The target was Holliday junction resolvase.

Target sequence: MPDAVNPSIGAKAPPPFVSFFVPGKSAPQGSKRHVGRGHMVESSKDLKPWRSDVAVFAQQAMAGRPIYVETALAMELTFVLPRPLSLPKTKPTPPAIKKPDTDKLERAILDALTHVVYDDDSRVIDLHGRKRTAEIGETPGVSIFIAPATEWNWR

Starting binder sequence: MSREERRAERLARYLRRYGSPFAGIHFPEEVKGLVVVNVDSIVIFFRNGKEIVLTAENVDEVIEKTEDPELRELVKKLRKVIREVMQ

Folding the sequences together gives this model.
Amino acid sequence: MPDAVNPSIGAKAPPPFVSFFVPGKSAPQGSKRHVGRGHMVESSKDLKPWRSDVAVFAQQAMAGRPIYVETALAMELTFVLPRPLSLPKTKPTPPAIKKPDTDKLERAILDALTHVVYDDDSRVIDLHGRKRTAEIGETPGVSIFIAPATEWNWR
Amino acid sequence: MSREERRAERLARYLRRYGSPFAGIHFPEEVKGLVVVNVDSIVIFFRNGKEIVLTAENVDEVIEKTEDPELRELVKKLRKVIREVMQ
């Protein structure tokens, strides 16, 4: 007898890709500081709200579709960091050579997307992250793109 | 290859060469963020809970009806992304 329908599990597939932009000041993940009396705190106090914002937009991009499970993924991240307020508008935009570190910004995103886009960030086998300073008039934030990695061998 | 897969591939190639297609874009204060949906549309989320859905088919009309200059400029830039990157 054919099992004609499994509507709750097999009716939809994950999206062919996920892409979104979250305005804001990107927060790094993973640094702790000792604050006395044996207590440790996250070095960036903005991390939890930032990860929450990222997760909310990721949920919208998923559009109710199943998350990726056991799927090799590629991820592209562009962090647009705020332009220093002290920098004159006539000066060229400097490279983003100060903290926060790119890998800690990437870690925050990878963690925020677990159980939202994929079941485990170990699925991400190809990660391209870049950070730069916002140009004049440009909104700081993060651009996130995720797709199955089968497309990455293009010449 | 499905149409959706071809669009995803085009966007991936664009990102590798140029970075984010949203680069250089000013987001008015009232915009909370934006999301690509169904590989062919962009949803703008506003802080007041409103949403605007942009497609290749409606984006010119949205530009025409948008009175706020900063928002109109955003939609014009998103039109370019929709027509040149997402198609």

Every structure and effect described here was computed rather than measured.

The first design changed the binder's leucine 15 to alanine and asparagine 38 to glycine, and its predicted binding surpassed that of the starting binder. In the first helix, Ala15 still lay against target Glu76 and Phe145 but lacked the leucine's backbone hydrogen bond to target Arg130. Loop position 38 made no lasting contact either way, and binder Val39 lost touch with target Pro16. These contacts did not explain the gain, and neither mutation could be credited alone. Both were carried forward in the running best.

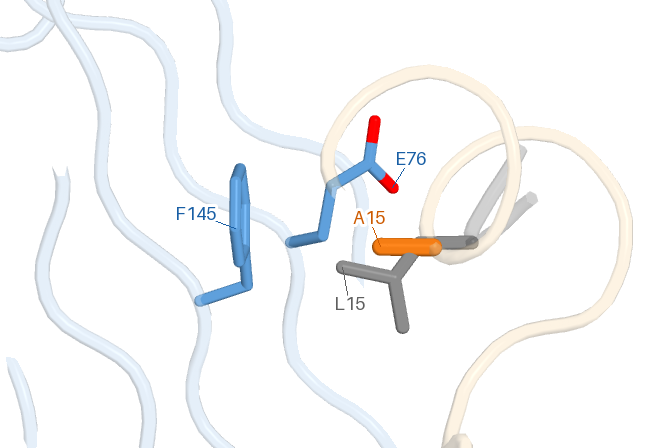
Leucine 15 to alanine, with the old side chain in gray, the new one in orange and target Glu76 and Phe145 in blue. In every panel, a dashed line is a polar contact in that particular model; only those that persist from model to model count as bonds in the text.

When arginine 16 to glutamate and isoleucine 25 to leucine were introduced together, the predicted verdict for binding was no change. The binder's helical Arg16 had formed salt bridges with target Glu76 and Asp126, whereas glutamate put a like charge beside Glu76. Loop position 25 kept its backbone hydrogen bond to target Thr139. Binder His26 gained a hydrogen bond to the backbone of target Gly137, which may have offset some of the loss. Neither mutation was kept.

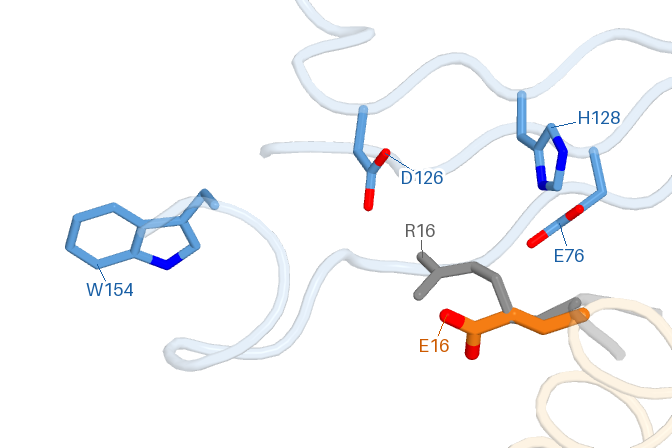
Arginine 16 to glutamate, with target Glu76, Asp126, His128 and Trp154.

Changing tyrosine 18 to asparagine and lysine 32 to methionine was predicted to leave the binder about as able to bind the target. Helix position 18 only grazed target Arg130 with either residue. On the first strand, methionine rested against target Phe57 as lysine had, suggesting that this contact relied on the side chain's hydrocarbon stretch more than its charge. The pair was set aside.

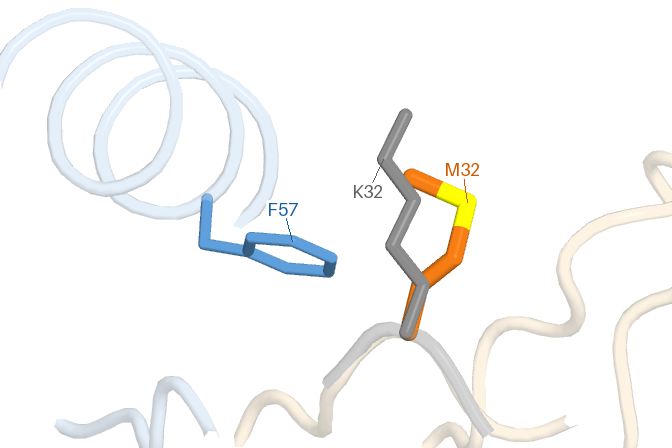
Lysine 32 to methionine, with target Phe57.

Predicted binding by the proline 21 to valine variant trailed that of the running best by a wide margin. The binder's loop proline had hardly reached target Ser143, and valine made a backbone hydrogen bond to it. Other contacts appeared too, but binder Ala15 left target Glu76 and binder Phe45 left target Phe57. Proline restricts the backbone, so it may have held the loop in a shape that suited the wider interface. It was retained.

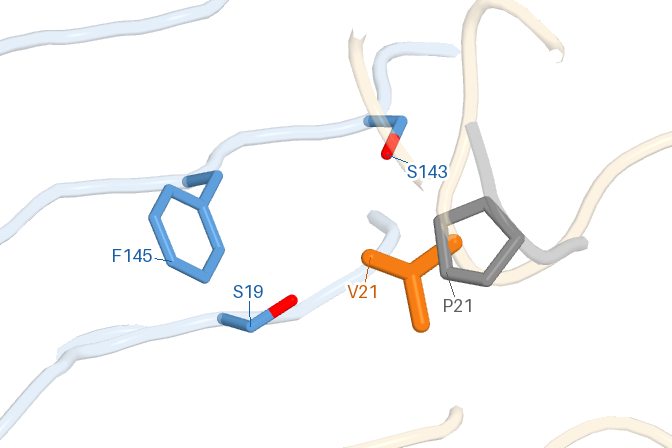
Proline 21 to valine, with target Ser19, Ser143 and Phe145.

With isoleucine 25 to leucine introduced alone, the computed verdict was no change in binding. This binder position met target Thr139 backbone to backbone, a bond that either side chain could support. Binder His26 again reached target Gly137, while binder Ala15 lost contact with target Phe145. Isoleucine stayed.

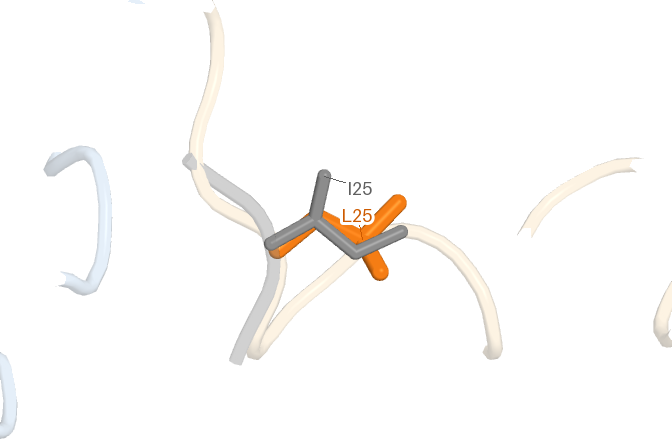
Isoleucine 25 to leucine, with no target residue close enough to be drawn.

The leucine 11 to methionine variant was expected to be better able to bind the target. From the binder's first helix, both residues nestled against target Phe17 and Phe145, so the contacts showed no clear cause. Methionine's flexible, sulfur-containing side chain may have fitted these aromatic rings more closely than branched leucine. This design became the running best.

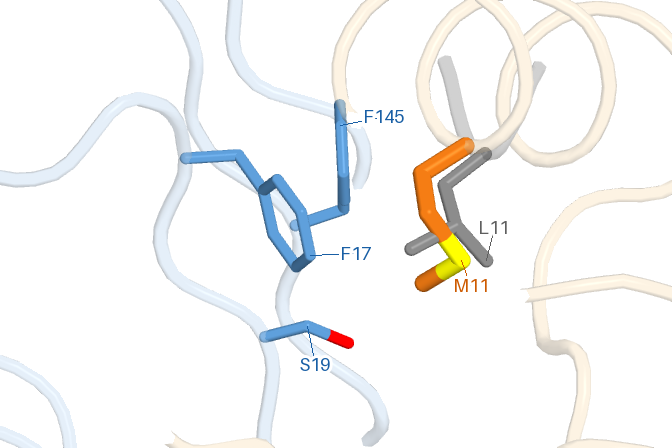
Leucine 11 to methionine, with target Phe17, Ser19 and Phe145.

Modelled binding by the arginine 16 to glutamate variant, now a single mutation, fell far behind that of the running best. The binder lost its salt bridges to target Glu76 and Asp126, and the glutamate scarcely touched Glu76. Charge repulsion was a plausible cause, but the same mutation had been tolerated alongside Leu25, before Met11 was present. Its cost therefore seemed to depend on the surrounding sequence. Arg16 remained.

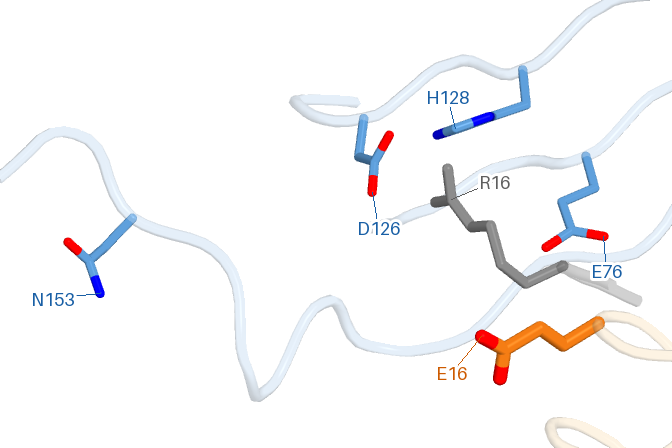
Arginine 16 to glutamate, with target Glu76, Asp126, His128 and Asn153.

When phenylalanine 27 to asparagine was introduced, the predicted verdict for binding was impairment. The ring of this binder loop residue had lain against target Phe21, Pro23 and Thr139. Asparagine kept the contact and backbone hydrogen bond with Thr139 but reached neither of the others. A small polar side chain probably left this hydrophobic patch poorly covered, and the mutation was dropped.

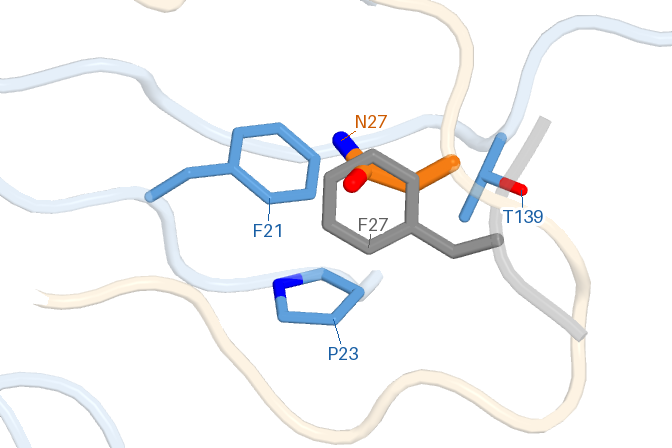
Phenylalanine 27 to asparagine, with target Phe21, Pro23 and Thr139.

Changing phenylalanine 22 to isoleucine was predicted to leave the binder much less able to bind the target. In the same loop, isoleucine kept the contact with target Phe21 and added one with target Phe20. However, binder Ile25 lost its backbone bond to target Thr139, and binder Leu34 and Val35 no longer leaned on target Phe21 and Phe57, respectively. Replacing a flat ring with a branched side chain may have unsettled both loop and strand. Phe22 was kept.

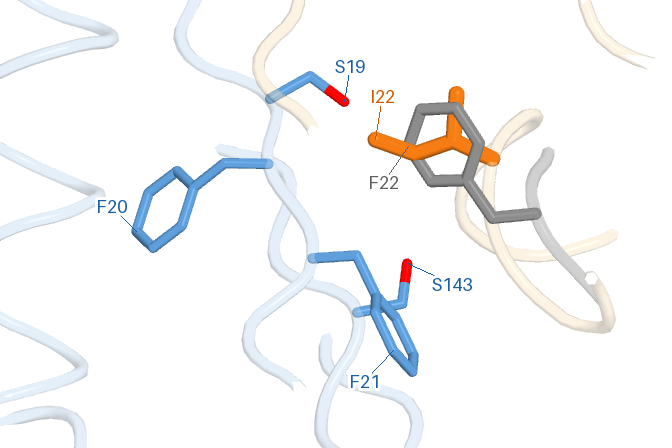
Phenylalanine 22 to isoleucine, with target Ser19, Phe20, Phe21 and Ser143.

Computed binding by the valine 35 to glutamine variant lagged far behind that of the running best. On the binder's first strand, valine had sat among target Phe20, Phe57, Gln60 and Ala61. Glutamine added a hydrogen bond to the backbone of Ala61 but lost Phe57, as did binder Phe45. This largely hydrophobic site appeared to suit a compact nonpolar residue better than a longer polar one, and valine stayed.

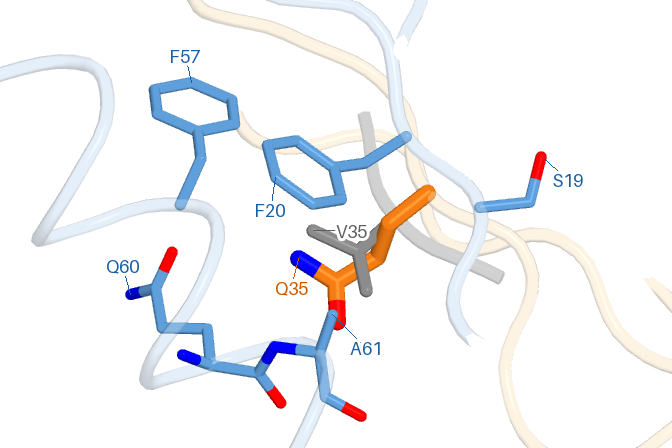
Valine 35 to glutamine, with target Ser19, Phe20, Phe57, Gln60 and Ala61.

For alanine 15 to arginine, the modelled verdict was no change in binding. The new binder arginine still touched target Phe145 and formed a salt bridge with target Glu76, but binder Arg16 lost its own bridge to that residue. One arginine seemingly took over the other's partner for little net benefit. The running best kept Ala15.

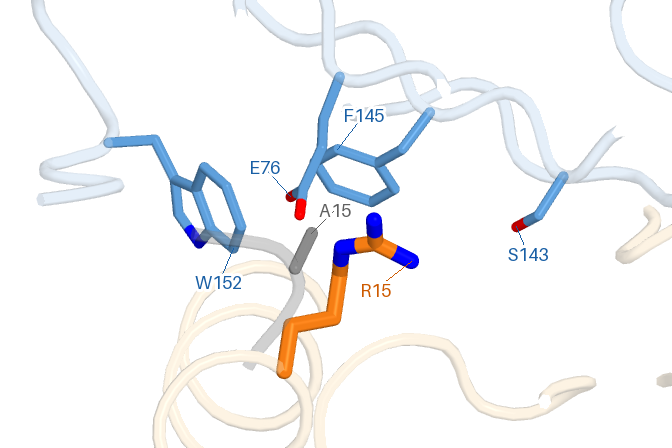
Alanine 15 to arginine, with target Glu76, Ser143, Phe145 and Trp152.

The phenylalanine 27 to tyrosine variant was predicted to be better able to bind the target. The binder's tyrosine preserved the contacts with target Phe21 and Thr139, including the backbone hydrogen bond, though it lost target Pro23. Since asparagine had lost both Phe21 and Pro23, a ring against Phe21 looked like the more important feature. The hydroxyl made no new bond to the target, leaving the advantage over phenylalanine unexplained. This design became the running best.

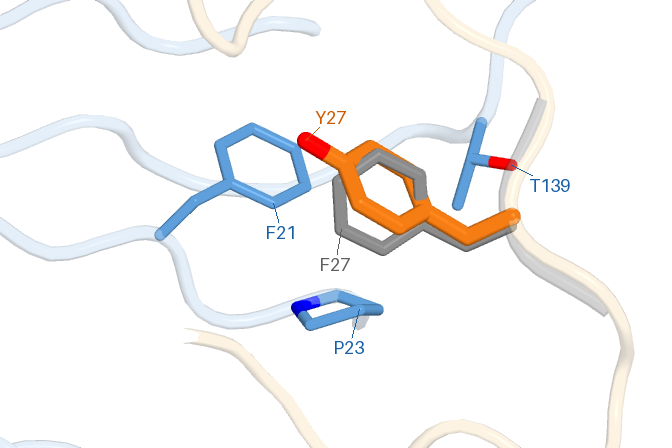
Phenylalanine 27 to tyrosine, with target Phe21, Pro23 and Thr139.

Predicted binding by the valine 39 to aspartate variant resembled that of the running best. The binder's loop valine had touched target Pro16 and Phe17, while aspartate made no persistent contact. That packing apparently contributed little, and the mutation was not adopted.

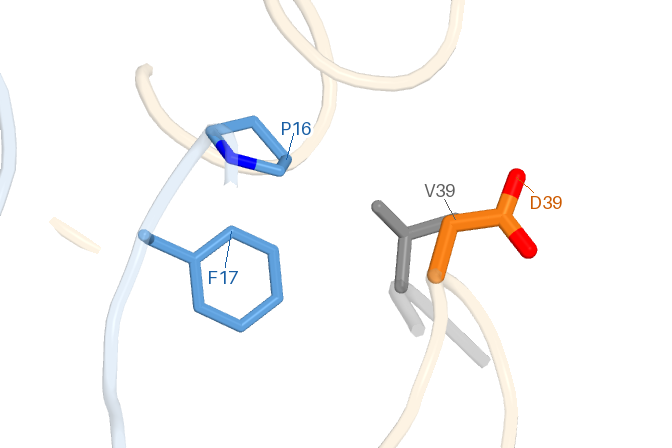
Valine 39 to aspartate, with target Pro16 and Phe17.

When phenylalanine 45 to tyrosine was introduced, the computed verdict was again no change in binding. On the binder's second strand, the ring stayed against target Phe57 and Gln60 and gained a hydrogen bond to Gln60. Binder Leu34 meanwhile lost its packing against target Phe21, perhaps cancelling any benefit. Phe45 remained.

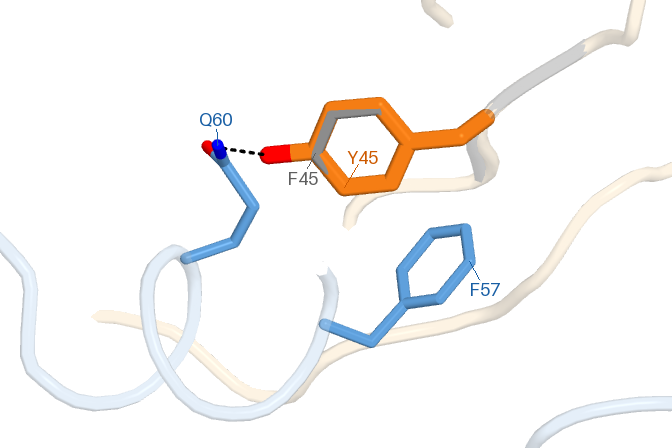
Phenylalanine 45 to tyrosine, with target Phe57 and Gln60.

Changing arginine 16 to histidine and valine 36 to methionine was expected to leave the binder just as able to bind the target. Histidine gave up the salt bridges to target Glu76 and Asp126 and rested against target Trp154. On the first strand, Met36 kept valine's contacts with target Phe17 and Ser19, including the backbone bond to Ser19. New packing by binder Ser20 and Phe22 may have compensated, so the salt bridges did not appear indispensable. Neither mutation was kept.

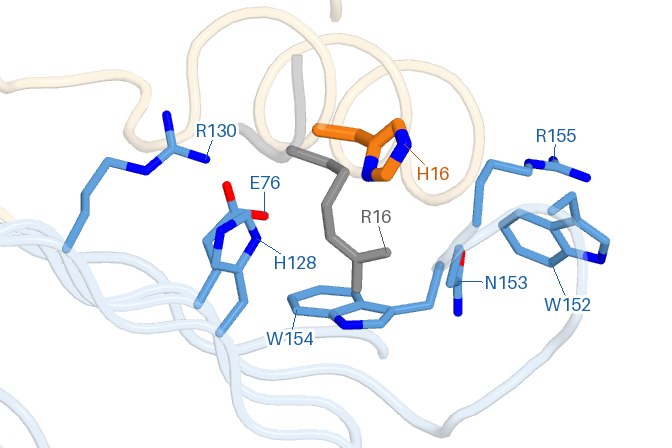
Arginine 16 to histidine, with target Glu76, His128, Arg130 and Trp152 through Arg155.

The best design overall combined leucine 11 to methionine, leucine 15 to alanine, phenylalanine 27 to tyrosine and asparagine 38 to glycine. It was predicted to bind far better than the starting binder, with a confidently modelled interface.

Final binder sequence: MSREERRAERMARYARRYGSPFAGIHYPEEVKGLVVVGVDSIVIFFRNGKEIVLTAENVDEVIEKTEDPELRELVKKLRKVIREVMQ

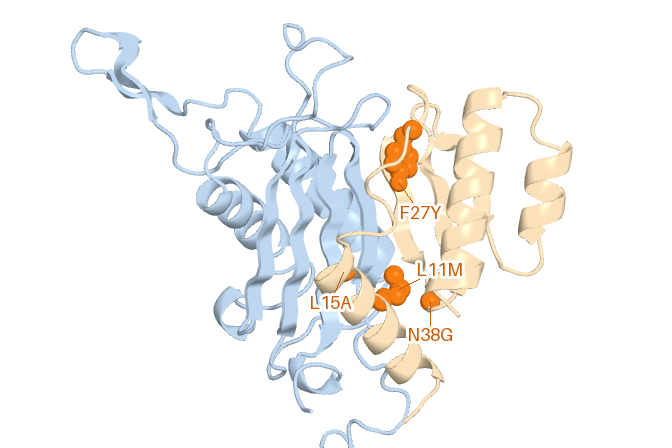
The final complex, with the target in pale blue, the binder in pale orange and side chains that differ from the start as orange spheres.

The predictions favored a binder that covered the target's aromatic residues with nonpolar side chains: methionine at binder position 11 against Phe17 and Phe145, tyrosine at 27 against Phe21, and compact valine at 35 between Phe20 and Phe57. Either aromatic residue tested at binder position 45 served against target Phe57. Backbone hydrogen bonds joined binder Leu34, Val36 and Ile25 to target Phe21, Ser19 and Thr139, respectively, and binder Pro21 and Phe22 seemed to support this arrangement. Arginine at binder position 16 suited target Glu76 and Asp126, although it was replaceable in some combinations. The predictions argued against glutamate alone at 16, polar amides at 27 or 35, valine at 21 and isoleucine at 22, and showed no benefit from an added hydrogen bond or salt bridge when existing contacts were lost in exchange.